Redesigning a minibinder against a Steitzviridae coat protein

The target is a coat protein from Steitzviridae: MALADPQSVTIDGSAISLPRIKSAGNVTTYTSADGAYTFLVRQSATKQRVRTEIRVSQTKIATDPLTALNLSVGDSVYLVVDRPLVGWTAADLKKQVDGLTAWTAASSGANLLKVLQGES

The starting binder is a 74-residue minibinder: SNAAERAVRNFLRAIRQAFAEEIKGLSAEEFEAFMRKYLEEEDGRRLFDMLLARYPGSEEEALAAIVDLYEQQQ

Here is the predicted structure of the unmutated complex.
């Protein structure tokens, strides 16, 4: 059963609708109407490992304060579940993901913000 | 119009981000062939129809505008 179309993520209080734009092999990509945001689900494998990637990316134009030139810049925020071929069920993996996401959200994201600011 | 131009620009931006590897190094002619193939797919048709709702010309004129912008950016 495939993920719904469109997807939606809320960033800075705004729900961003992300219609599906590409479904090719092991990658499904969703994009905002203006092309500024991309949401991607990738399933990949090596001989020993399976990886599931869930990624939100953004592009924008920013002015370099040193040169005054406009640059196209982008970022990505993503979660990767990396496992061996055996030993973890999807339910097992969800428990670990739930733990990680709860940690990032705890105390209104205080720990996450500290880490983004360079603390550890 | 400015709205039609923005719609074409936004559409091409989304295509470039989603299909960066598939369109790498393509000529304008090859890119047009890529786009025509994509428009035969469900996702491509749906997204292009969304663009056409904001574009006052024909489907062929909209595609030409996208390809022209692609070539201009190369």
């Amino acid at each position: 059963m495939a993920l719904a179309d469109p997807q939606s993520v809320t960033i800075d209080g705004s729900a961003i609708s992300l219609p599906r734009i590409k479904s090719a092999g092991n990658v499904t990509t969703y994009t905002s109407a203006d092309g500024a945001y991309t949401f991607l689900v990738r399933q990949s494998a090596t001989k020993q490992r399976v990886r599931t990637e869930i990624r939100v990316s953004q592009t924008k134009i920013a002015t370099d304060p040193l040169t005054a030139l406009n640059l196209s810049v982008g970022d990505s925020v993503y979660l990767v579940v990396d496992r061996p071929l055996v030993g973890w069920t999807a339910a097992d993996l969800k428990k670990q993901v739930d733990g990680l996401t709860a940690w990032t959200a705890a105390s209104s994201g205080a720990n996450l913000l500290k880490v983004l600011q360079g603390e550890s | 119009s400015n709205a039609a131009e923005r719609a074409v620009r936004n559409f091409l931006r989304a295509i470039r981000q989603a299909f960066a590897e598939e369109i790498k190094g393509l000529s304008a002619e090859e890119f047009e062939a890529f786009m025509r193939k994509y428009l035969e797919e469900e996702d491509g048709r749906r997204l292009f129809d969304m663009l056409l709702a904001r574009y006052p010309g024909s489907e062929e004129e909209a595609l030409a505008a996208i390809v022209d912008l692609y070539e201009q950016q190369q």

Every structure and every effect on binding described here is computed, not measured.

The first step swaps Arg13 to Ala and Ile15 to Leu in the binder's first helix, and we'd expect weaker binding than from the starting design. Neither sequence can be placed reliably on the target, so no contacts explain the drop. The start remains the parent, the design each step builds on until a better one replaces it.

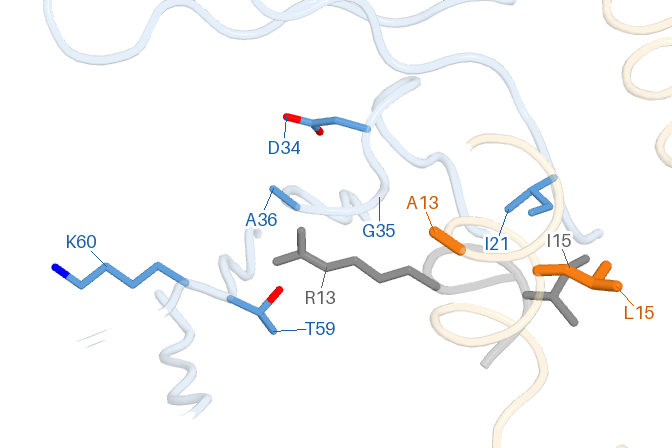
Arg13 to Ala and Ile15 to Leu, with old side chains in gray, new ones in orange, and target residues including Ile21, Asp34 and Thr59 in blue. Here and below, any dashes link polar atoms that lie close in one sampled model; the discussion ignores those that don't recur across predictions.

With Glu22 to Gln in helix 1 and Leu47 to Ile in helix 3, predicted recognition of the target is about the same. Both swaps roughly preserve size, and the binder still finds no definite site. Neither is kept.

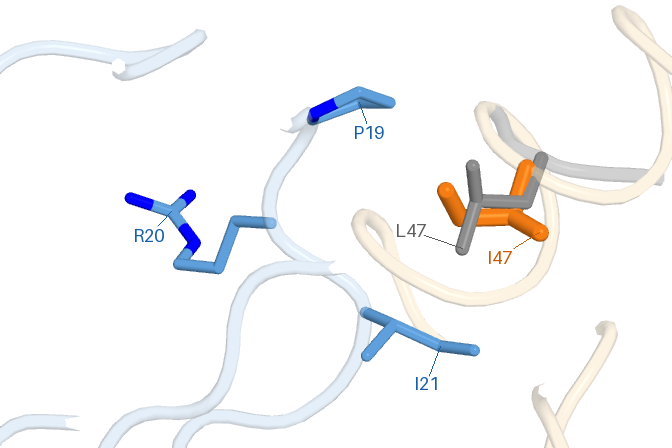
Leu47 to Ile, with target Pro19, Arg20 and Ile21.

Against the parent, Asn10 to Lys with Gln17 to Leu is predicted to make a poorer binder. Helix 1 trades two amides for a positive charge and a hydrophobic group, but the docking is too uncertain to say which hurts.

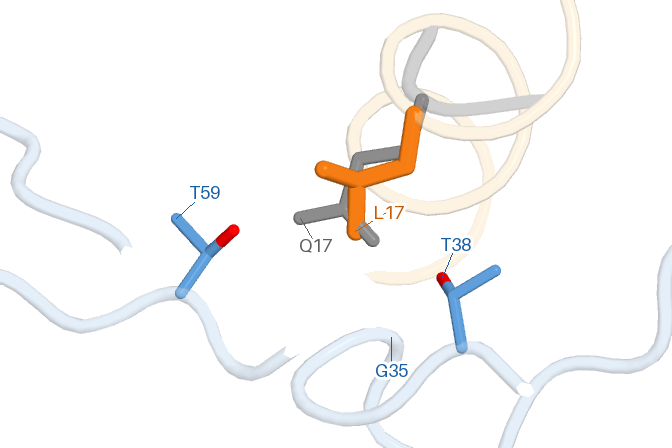
Gln17 to Leu, with target Gly35, Thr38 and Thr59.

The variant carrying Ala18 to Val and Leu47 to Phe is modelled to bind more strongly, and becomes the parent. Now there is a well-defined complex. Val18 on helix 1 rests against target Ile21, Lys22 and Thr29, while Phe47 on helix 3 covers target Pro19, Ile21 and Thr31. Extra hydrophobic bulk around that strand isoleucine probably helps seat the binder, though I can't divide the credit between the swaps.

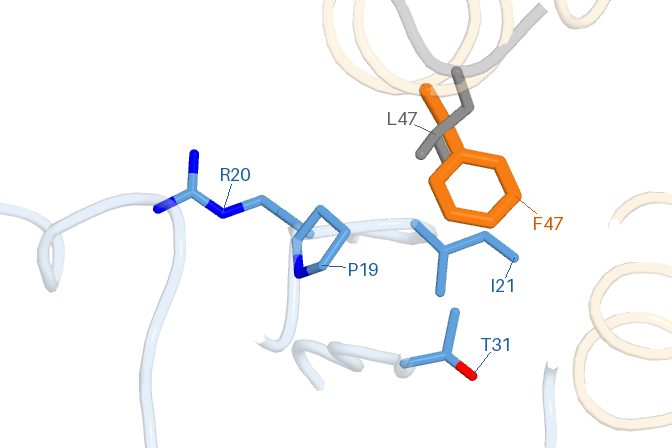
Leu47 to Phe, with target Pro19, Arg20, Ile21 and Thr31.

For Arg13 to Glu with Ala14 to Val, computed binding holds about steady. Arg13 lies against target Gly35 and Ala36 and hydrogen-bonds to both the backbone and side chain of target Thr59, whereas Glu13 only grazes target Asp34. Val14 turns alanine's marginal contact with target Ile21 and Thr31 into real packing, but binder Phe19 and Phe47 lose some of theirs. Gains and losses may cancel, and the parent stays.

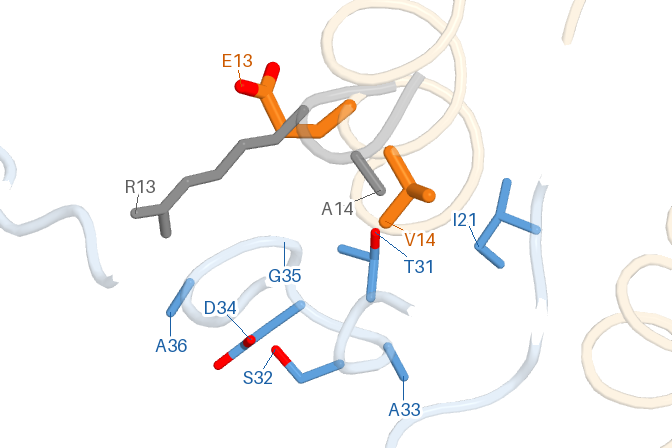
Ala14 to Val and Arg13 to Glu, with target Ile21 and Thr31 through Ala36.

On its own, Arg13 to Thr is predicted to weaken binding. The binder's placement becomes uncertain again. A short, branched threonine probably can't reach target Thr59 as arginine does, and it suits a helix poorly. Unlike the glutamate, it also has no Val14 alongside that might compensate.

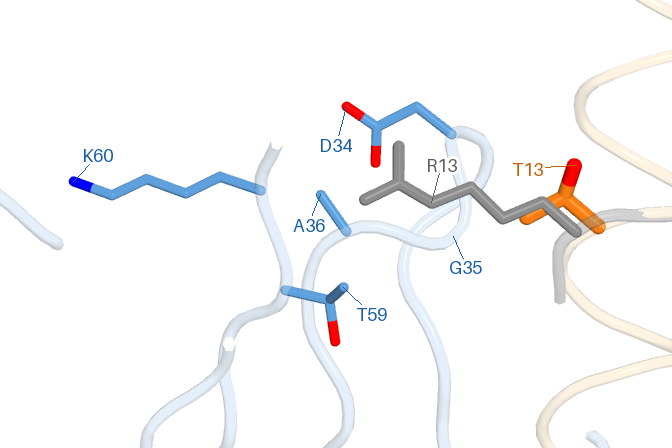
Arg13 to Thr, with target Gly35, Ala36 and Thr59.

From Gln17 to Met with Arg54 to Leu, we'd expect weaker binding than the parent's. Gln17 hydrogen-bonds to target Thr59, while Arg54 on helix 3 has no stable partner on the target. The variant has no clear docking, and losing the amide is the more obvious suspect, though that swap isn't isolated.

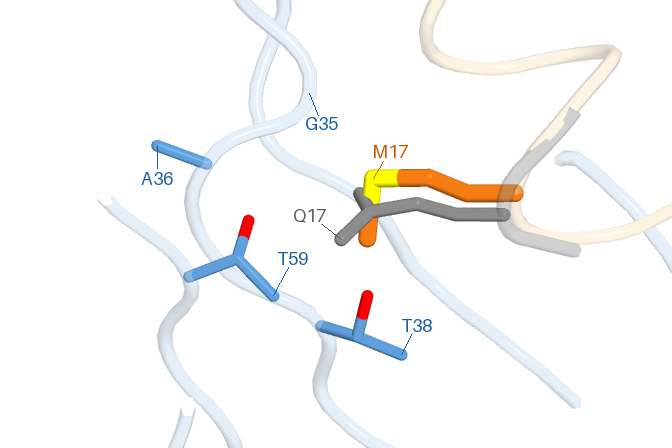
Gln17 to Met, with target Gly35, Ala36, Thr38 and Thr59.

With Arg13 to Met and Phe19 to Lys, predicted recognition is far poorer, and no reliable complex emerges. Methionine cannot reproduce arginine's hydrogen bonds to target Thr59. The Phe19 ring on helix 1 lies against target Ile21 and Lys22, so a lysine there plausibly both sacrifices packing and brings like charges together.

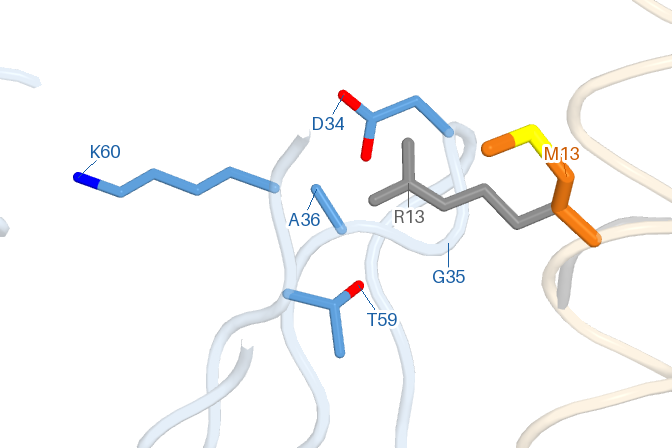
Arg13 to Met, overlaid on the parent's pose, with target Gly35, Ala36 and Thr59.

Val18 to Leu with Tyr38 to Leu is predicted to leave a much poorer binder, with no settled position. Tyr38, on binder helix 2, hydrogen-bonds to the backbone of target Ile21, which a leucine side chain cannot do. Leu18 may also be too large for valine's spot against target Ile21, Lys22 and Thr29.

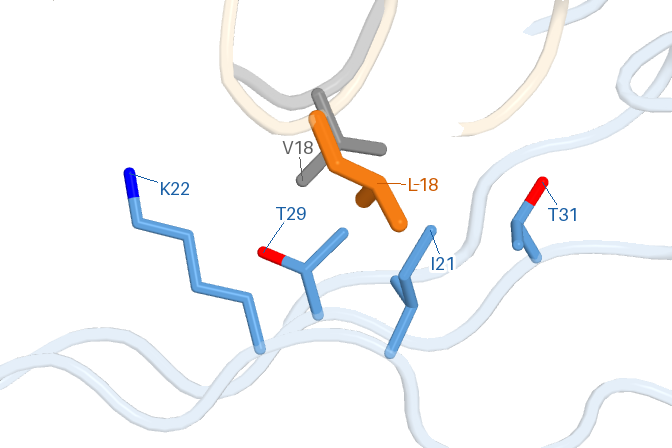
Val18 to Leu, overlaid on the parent's pose, with target Ile21, Lys22, Thr29 and Thr31.

The variant with Arg13 to Lys and Glu22 to Val is modelled to bind less strongly, and again the docking is unresolved. Lysine keeps the charge but lacks the broad guanidinium group that arginine can offer target Thr59. Valine removes the salt bridge from binder Glu22 to target Lys22. Either could account for the loss.

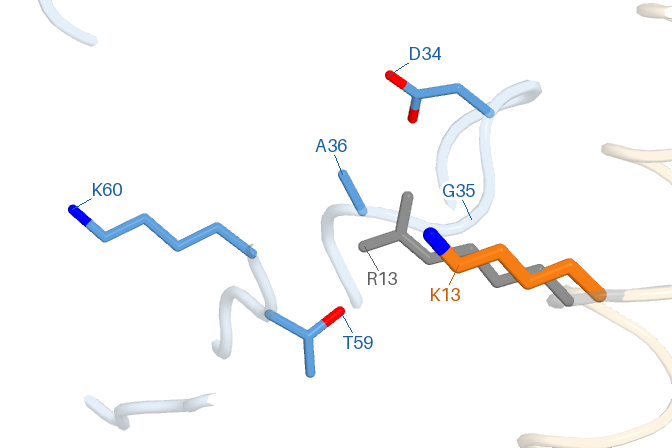
Arg13 to Lys, with target Asp34, Thr59 and Lys60.

For Arg13 to Phe with Val18 to Ala, computed binding is higher, and both swaps carry forward. The binder shifts on the target. Phe13 leaves the target's Gly35 and Ala36 loop to lie along the strand at Ser57, Gln58 and Thr59. The restored Ala18 touches target Lys22 and Thr29, and its backbone hydrogen-bonds to that lysine.

Binder Asn10 also gains a hydrogen bond to the backbone of target Asp34, and binder Gln17 reaches target Thr38, although binder Phe19 lets go of target Ile21. My reading is that a flat ring suits the strand surface while a smaller residue 18 permits the shift, but the two are only tested together.

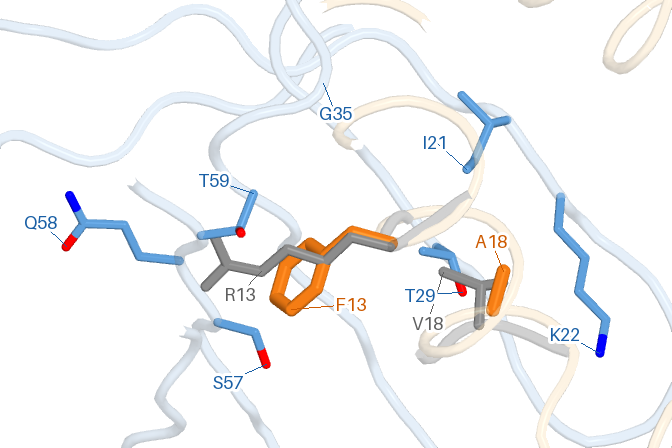
Arg13 to Phe and Val18 to Ala, with the old binder overlaid on the new pose, near target Lys22, Thr29 and Ser57 through Thr59.

Arg9 to Lys with Arg54 to Met is predicted to weaken binding. Arg9 on helix 1 only skims target Ser72, but in this parent Arg54 hydrogen-bonds to the backbone of target Ala33 and leans on target Asp34. Neither replacement holds a contact. The binder moves, costing Asn10 its hydrogen bond and Phe13 its contact with target Ser57, which suggests that Arg54 now helps fix the orientation.

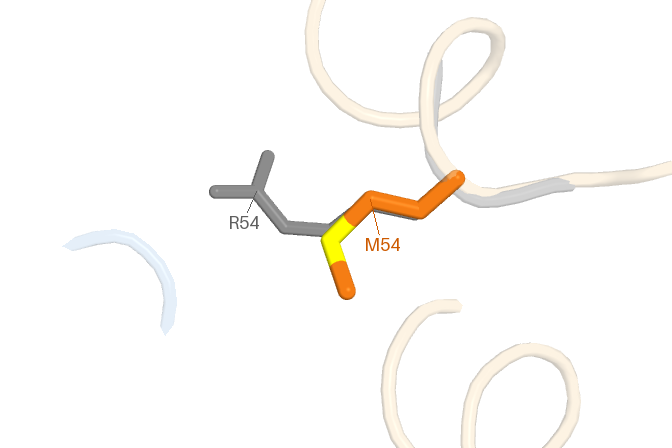
Arg54 to Met, with the old binder overlaid on the new pose and no target residue close enough to draw.

For Asn10 to Tyr with Phe19 to Trp, we'd expect far weaker binding. Asn10 fits against the target's Asp34 backbone and Gly35, and Phe19 against target Lys22. Both replacements are bulkier and may not fit, though the variant yields no trustworthy complex to check.

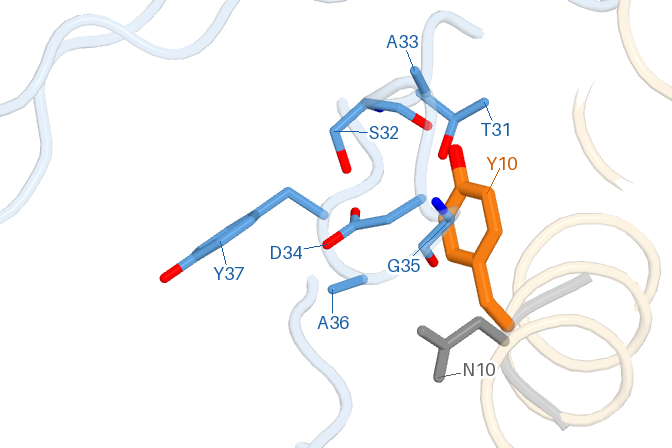
Asn10 to Tyr, overlaid on the parent's pose, with target Thr31 through Tyr37.

With Asp43 to Tyr alone, predicted recognition is better, giving a new parent. The aspartate, on helix 3, forms a salt bridge with target Arg20 and touches target Ile21. Tyrosine hydrogen-bonds to that arginine instead and spreads across the target from Arg20 through Ser23. Elsewhere, binder Ala18 loses its packing against target Lys22, and the charge of binder Arg46 no longer crowds target Arg20. Broader coverage with a polar link retained apparently outweighs the salt bridge.

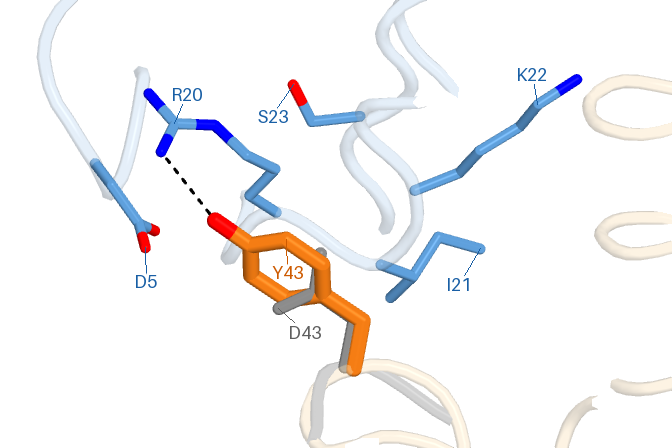
Asp43 to Tyr, with target Asp5 and Arg20 through Ser23.

Leu69 to Ala is predicted to leave binding essentially unchanged, and is not kept. The position is on helix 4, where neither side chain has any lasting contact with the target.

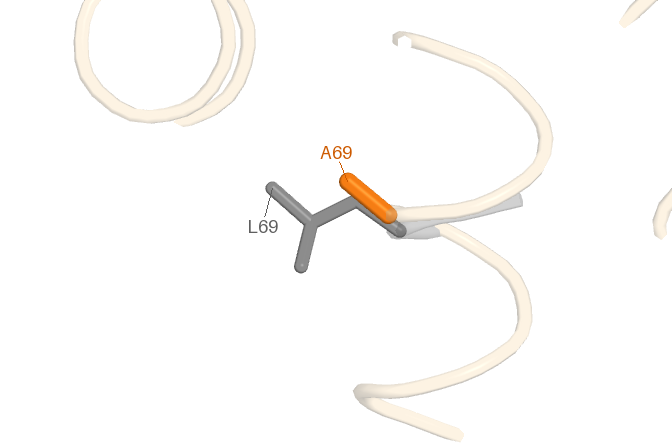
Leu69 to Ala, with no target residue near enough to show.

The variant with Glu21 to Pro and Arg46 to Asn is modelled to bind less strongly. Arg46 on helix 3 makes a salt bridge to target Asp5 and a hydrogen bond to the backbone of target Arg20, while the shorter, neutral asparagine hardly reaches the aspartate. The binder slips, again loosening its Asn10 and Phe13. Binder residue 21 has no consistent contact either way, but proline could distort helix 1, so both swaps may contribute.

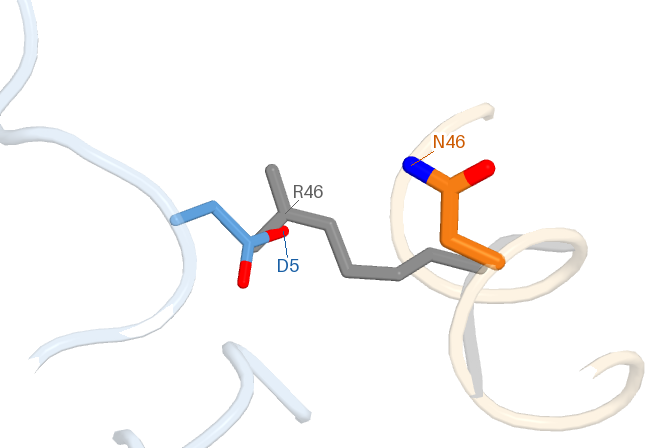
Arg46 to Asn, with the old binder overlaid on the new pose, near target Asp5.

For Asn10 to Ser with Phe19 to Gln, computed binding is much lower, and the placement becomes unreliable. Serine may be too short to reach the backbone of target Asp34, and glutamine offers target Lys22 no ring to lie against. All three variants that replace Phe19 fare very badly, which points to that ring, although each carries a second swap.

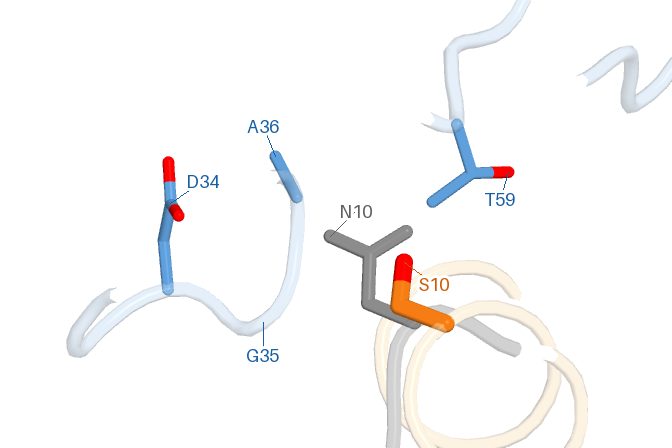
Asn10 to Ser, with target Asp34, Gly35, Ala36 and Thr59.

Arg9 to Thr with Phe47 to Leu is predicted to strengthen binding, and both are kept. Thr9 just brushes target Ser72, as arginine does. Leu47 holds target Ile21 but gives up target Thr31, and binder Met50 leaves target Ala33, while binder Phe11 settles onto target Asp34 and Gly35. A smaller residue 47 may allow that adjustment, but the contacts don't clearly explain the gain.

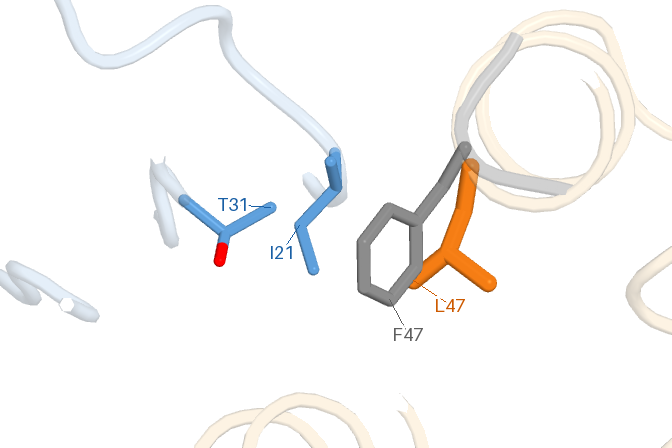
Phe47 to Leu, with target Ile21 and Thr31.

That variant is the best of the run, with a confidently modelled interface and far better predicted binding than the start: SNAAERAVTNFLFAIRQAFAEEIKGLSAEEFEAFMRKYLEEEYGRRLFDMLLARYPGSEEEALAAIVDLYEQQQ

Its net changes are Arg9 to Thr, Arg13 to Phe and Asp43 to Tyr. The swaps at 18 and 47 that first give a defined complex have both reverted, so their value seems to depend on their surroundings.

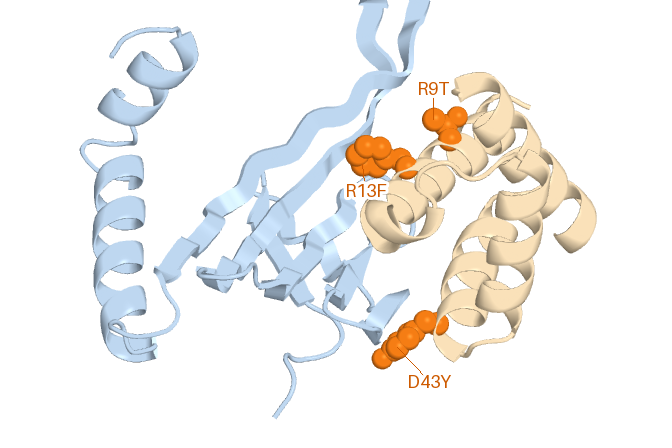
The final complex, with the target in pale blue, the binder in pale orange and side chains that differ from the start as orange spheres.

The predictions favor a binder that lays aromatic rings on the target's strands and hydrogen-bonds to the neighbouring loops. Along the target's Arg20 to Ser23 stretch, that means tyrosine at binder position 43, the one gain traced to a single swap, supported by Phe19, a small residue at 18 and a hydrophobe at 47, where leucine suffices. Binder Glu22 and Arg46 supply charges opposite to target Lys22 and Asp5, respectively, and binder Tyr38 bonds to the backbone of target Ile21.

Over the target's Ser57 to Ile61 strand, they favor Phe13 flanked by the hydrogen-bonding side chains of binder Gln17 and Arg6, the latter never varied. At the target's Ala33 to Gly35 loop, binder Asn10 and Arg54 donate hydrogen bonds to the backbone and Phe11 adds packing. They argue against replacing the binder's Phe19, enlarging residue 18 to leucine, putting threonine at 13 or proline in helix 1, and giving up the polar contacts at 10, 17, 22, 38, 46 and 54, though nearly all those warnings rest on paired swaps.